Mutants of a minibinder against ribonuclease VapC

The target was ribonuclease VapC from Mesorhizobium.

Target sequence: MSLFIDASAVVALLRPEPTAGELAARMDAHGGPFFISAIVRFETAMALARSKTPLPSPIQPAAVAKANAAVDRFVQDLGIGEVLISAEVGRLAIEAARSYGKGVDSPAQLNMGDCFSYACCKAYNLALLYTGQDFKKTDIG

Starting binder: MSEERKKELKEFAKKVVKERPDARAYGDLAIIVPREVDGNRVLFFVRTKDGKVKVFVVDLNSESKKPVEFEVEVEVN

All structures and binding rankings here came from computer modelling of the interface, not from experiments.

Phe45Asn, in the binder's second strand, ranked far lower than the starting design, which remained the baseline. Phe45 had rested against target Leu13 and Ala20, whereas the mutant could not be placed reliably on the target. A small polar amide was probably a poor cover for this nonpolar patch.

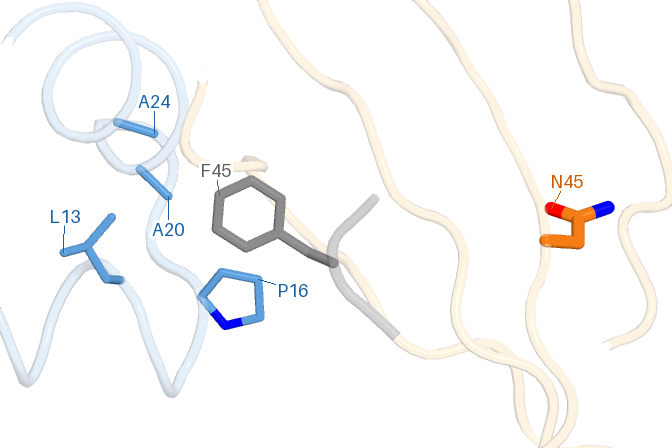
Phe45Asn overlaid on the earlier pose, with the old side chain gray, the new one orange, and target Leu13, Pro16, Ala20 and Ala24 blue. The close-ups each come from a single predicted structure, whose polar contacts are dashed; the text follows the consensus of the predictions, so the two can differ.

The loop swap Lys65Tyr also ranked far lower. Lysine had touched target Ala25, and with tyrosine the binder's position became uncertain. That modest contact did not explain so large a drop.

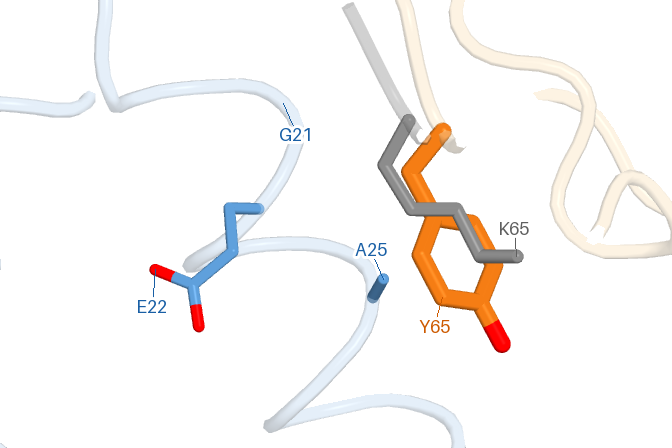
Lys65Tyr beside target Gly21, Glu22 and Ala25.

With Asp22Leu, in the binder's second helix, the ranking fell sharply. Asp22 had formed a salt bridge with target Arg73, and the mutant had no dependable binding mode. Leucine is uncharged, so the lost pairing was a likely cause.

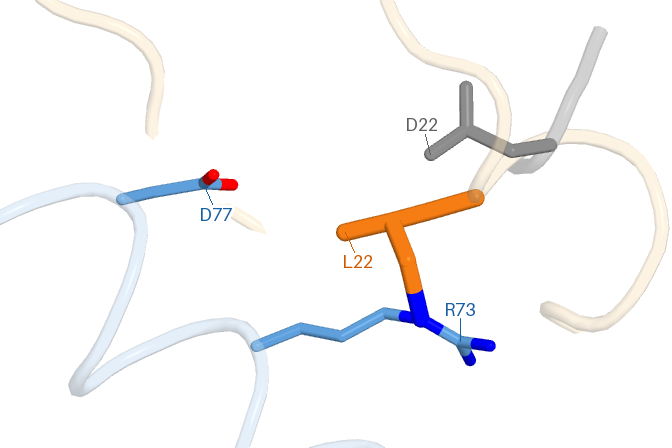
Asp22Leu with target Arg73 and Asp77.

Ala30Lys, in a binder loop, came out far below the baseline. Ala30 had nestled against target Leu14, their backbones joined by a hydrogen bond. No convincing complex emerged with lysine, whose long, charged side chain may have prevented that close approach.

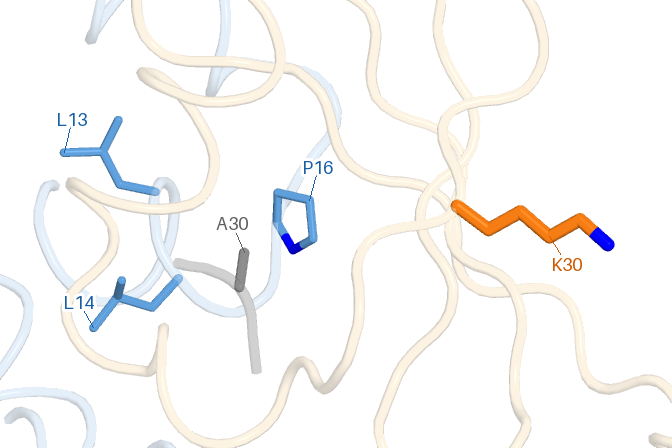
Ala30Lys overlaid on the earlier pose, near target Leu13, Leu14 and Pro16.

In the binder's third strand, Val58Glu ranked much lower. Valine had lain against target Gly21, where the lack of a side chain exposes the helix backbone. The mutant's placement was unreliable, perhaps because this close fit would bury a charge, with the acidic target Glu22 next door.

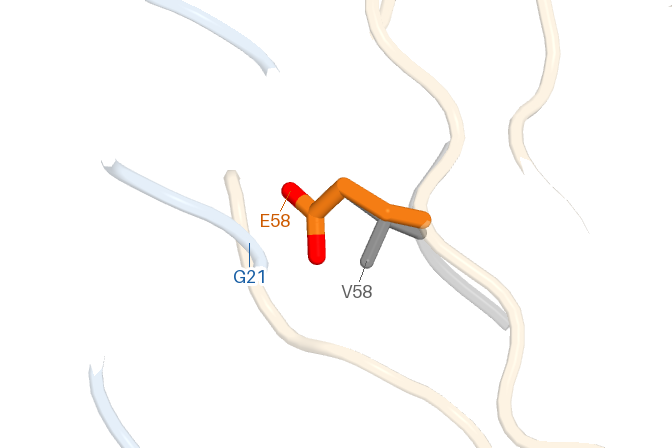
Val58Glu and target Gly21.

Lys65Phe ranked far lower as well. The loop's contact with target Ala25 again gave way to an uncertain complex. Since both aromatic swaps fared badly, the trouble probably lay in adding a ring or losing the flexible, charged lysine, rather than in tyrosine's hydroxyl.

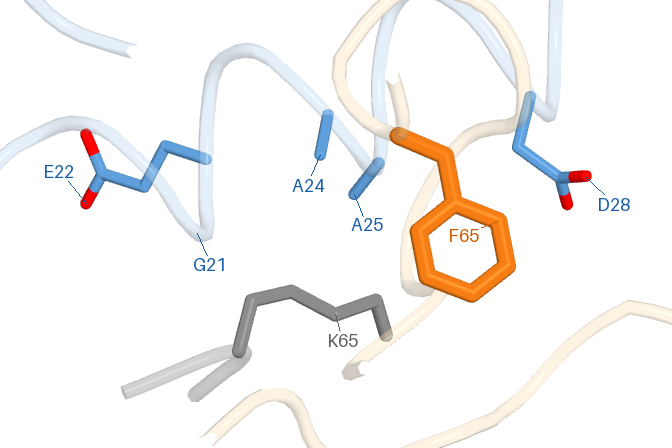
Lys65Phe overlaid on the earlier pose, with target Gly21, Glu22, Ala24, Ala25 and Asp28.

The binder loop swap Asp28Tyr lowered the ranking steeply. The aspartate had leaned on target Lys52 and formed a salt bridge with it. Neutral, bulky tyrosine could not supply that bridge, which may be why the mutant found no well-defined position.

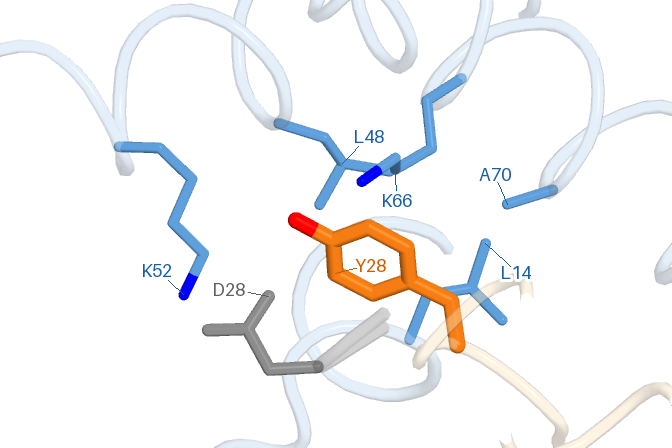
Binder Asp28Tyr overlaid on the earlier pose, among target Leu14, Leu48, Lys52, Lys66 and Ala70.

Arg47Phe, in the binder's second strand, ranked far higher and became the baseline. Both residues touched target Pro16, so the chemistry changed while the partner stayed the same. Aromatic faces stack well on proline rings, and phenylalanine probably suited this nonpolar spot better than a charged group did.

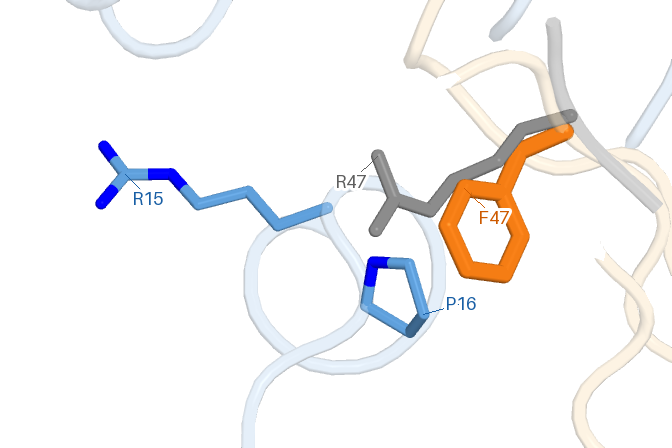
Arg47Phe beside target Arg15 and Pro16.

Added to the Arg47Phe baseline, the loop swap Leu29Phe ranked lower and was dropped. Leucine had fitted among target Leu48, Ala67 and Ala70. Phenylalanine kept those partners and also reached target Lys52, but the broader, stiffer ring may have fitted the space less comfortably.

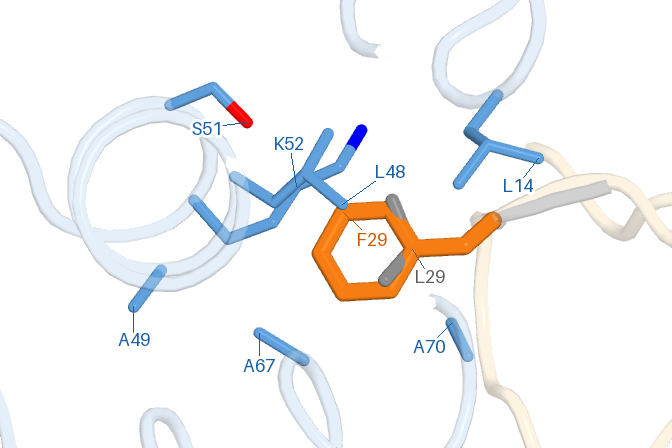
Leu29Phe among target Leu14, Leu48, Ala49, Ser51, Lys52, Ala67 and Ala70.

Pro67Trp, in another binder loop, ranked about level with the baseline and was not kept. Proline had touched target Ala25, while tryptophan spread over Gly21 and Glu22 too. Covering more of this helix brought no clear gain in predicted binding.

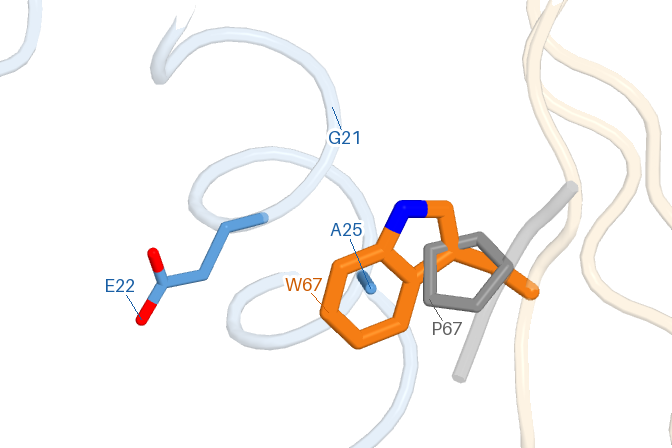
Pro67Trp with target Gly21, Glu22 and Ala25.

The Phe47Tyr mutant ranked lower, so Phe47 stayed. Either ring lay against target Pro16, and the contacts alone did not explain the difference. The added hydroxyl may have been partly shielded from water without gaining a partner.

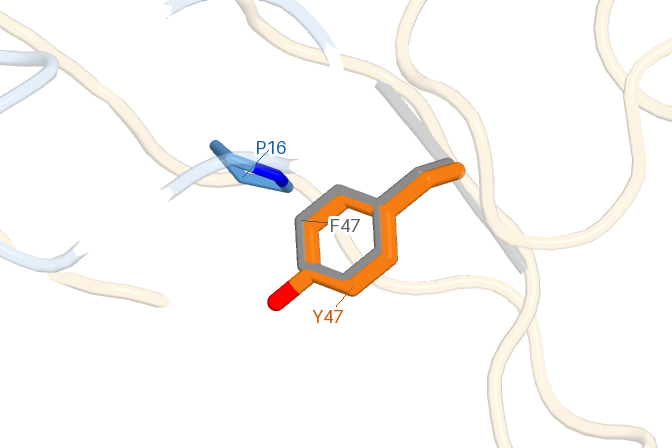
Phe47Tyr and target Pro16.

Phe45Pro landed far below the baseline. In that baseline, Phe45 covered target Leu13, Ala20 and Ala24, while the mutant had no trustworthy placement. Proline removed the aromatic surface and, lacking a backbone amide hydrogen, may also have disturbed the binder's second strand.

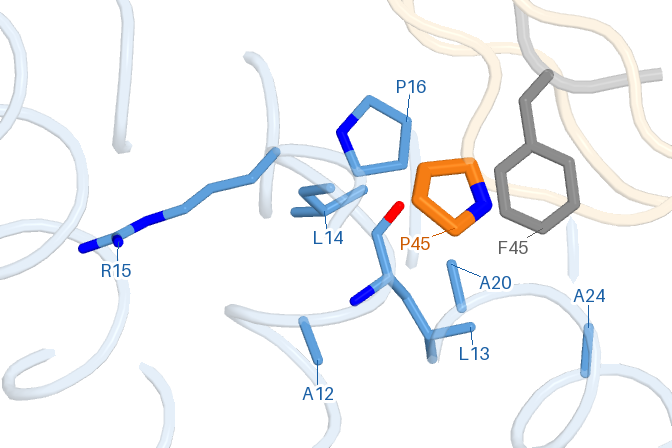
Phe45Pro overlaid on the earlier pose, with target Ala12, Leu13, Leu14, Arg15, Pro16, Ala20 and Ala24.

Arg20Ile, in a binder loop, left the ranking essentially unchanged and was not adopted. Arg20 had made a salt bridge with target Asp77 but also sat near the positive target Arg73. Isoleucine only grazed Arg73, and elsewhere binder Ile32 gained contact with target Leu78. Losing an attraction and a repulsion together may have evened out.

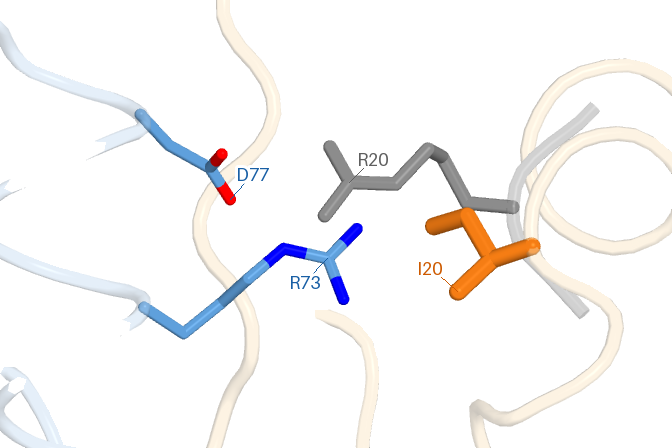
Arg20Ile near target Arg73 and Asp77.

Phe45Met ranked far lower. Methionine kept the contact with target Ala20 but lost Leu13 and Ala24, and binder Phe56 came away from target Gly21. Together with the asparagine and proline mutants, this suggested that the strand position needed the ring's breadth as well as its hydrophobicity.

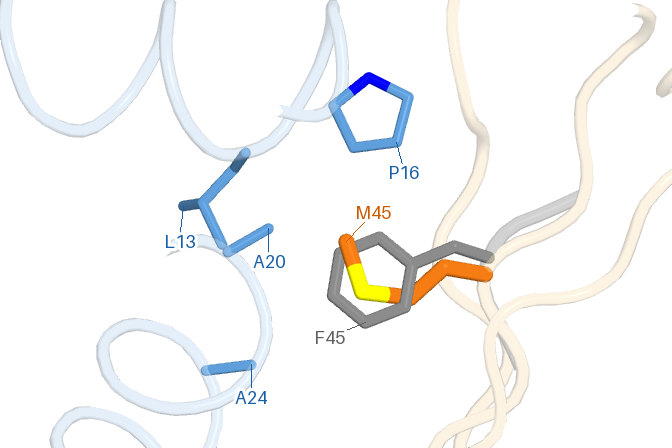
Phe45Met with target Leu13, Pro16, Ala20 and Ala24.

In the binder's second helix, Tyr26Phe ranked about the same, and the baseline kept its tyrosine. The ring still lay across target Ala69, Ala70 and Arg73, though the hydrogen bond to Arg73 disappeared. Binder Ile32 also picked up target Leu78. The ring's packing seemed to matter more than its hydroxyl.

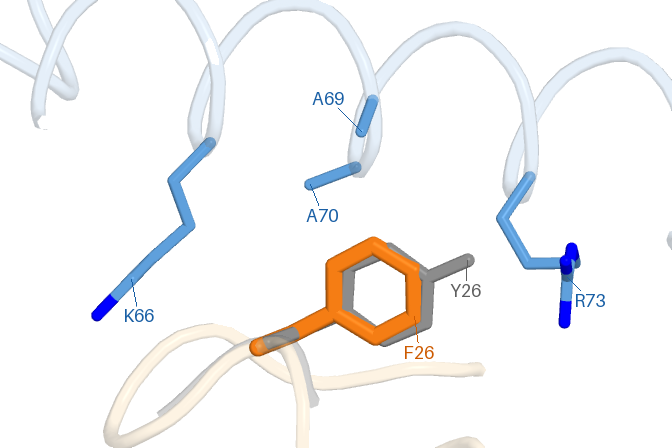
Tyr26Phe beside target Lys66, Ala69, Ala70 and Arg73.

Pro67Val ranked lower and was set aside. The binder loop lost its contact with target Ala25, and valine merely brushed Gly21. Proline and tryptophan had both reached Ala25 and ranked alike, so that contact may have been what counted here.

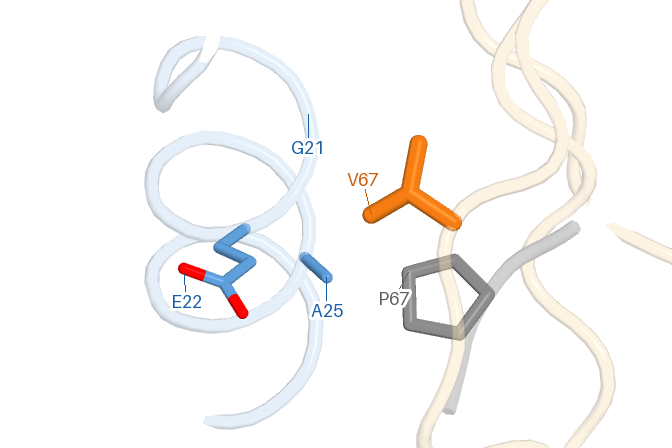
Pro67Val near target Gly21, Glu22 and Ala25.

Leu43Trp, in the binder's second strand, ranked higher and was kept. Leucine had touched only target Ala24. Tryptophan held on to it, extended to target Met27, Asp28 and Leu78, and formed a hydrogen bond with that aspartate. Elsewhere, binder Ile32 gained target Leu78, while binder Phe56 lost target Gly21. The indole probably suited this mixed patch by offering both a wide nonpolar face and a hydrogen bond donor.

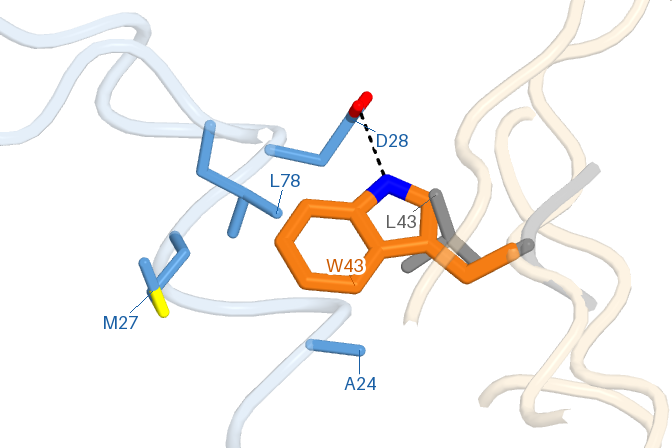
Leu43Trp among target Ala24, Met27, Asp28 and Leu78.

The best design overall carried Arg47Phe and Leu43Trp. It ranked far higher than the start, and its interface was predicted with confidence.

Final binder: MSEERKKELKEFAKKVVKERPDARAYGDLAIIVPREVDGNRVWFFVFTKDGKVKVFVVDLNSESKKPVEFEVEVEVN

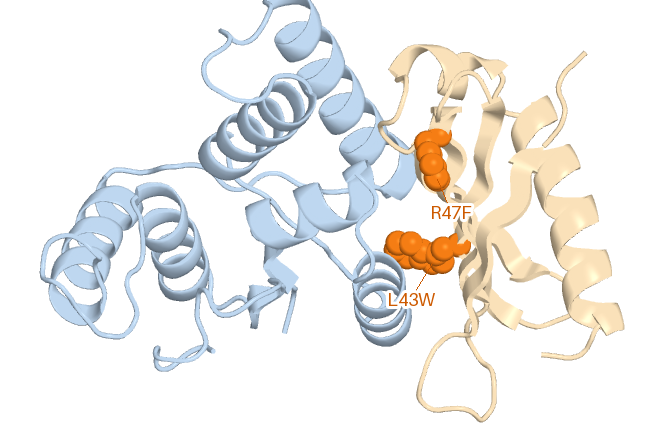
The whole final complex, with the target pale blue, the binder pale orange, and the Leu43Trp and Arg47Phe side chains as orange spheres.

Against this target, the predictions favored a row of aromatic side chains on the binder's second strand: Trp43 reaching target Ala24, Met27, Asp28 and Leu78, Phe45 covering Leu13, Ala20 and Ala24, and Phe47 on Pro16. Binder position 26 accepted either tyrosine or phenylalanine. Smaller nonpolar residues were preferred elsewhere, with binder Leu29 among target Leu48, Ala67 and Ala70, Ala30 against target Leu14, and Val58 over target Gly21. The predictions also favored acidic residues at binder positions 22 and 28, paired with target Arg73 and Lys52 respectively, and a residue at 67 that reached target Ala25.

The binder changes to avoid, by these predictions, were losing the ring at 45, trading either of those acids for a hydrophobic residue, placing a charge at 30, 47 or 58, adding a hydroxyl to Phe47, and putting an aromatic ring at 29 or 65. Touching more of the target was not enough by itself, and extra bulk appeared to help only where its shape and polarity matched the surface opposite.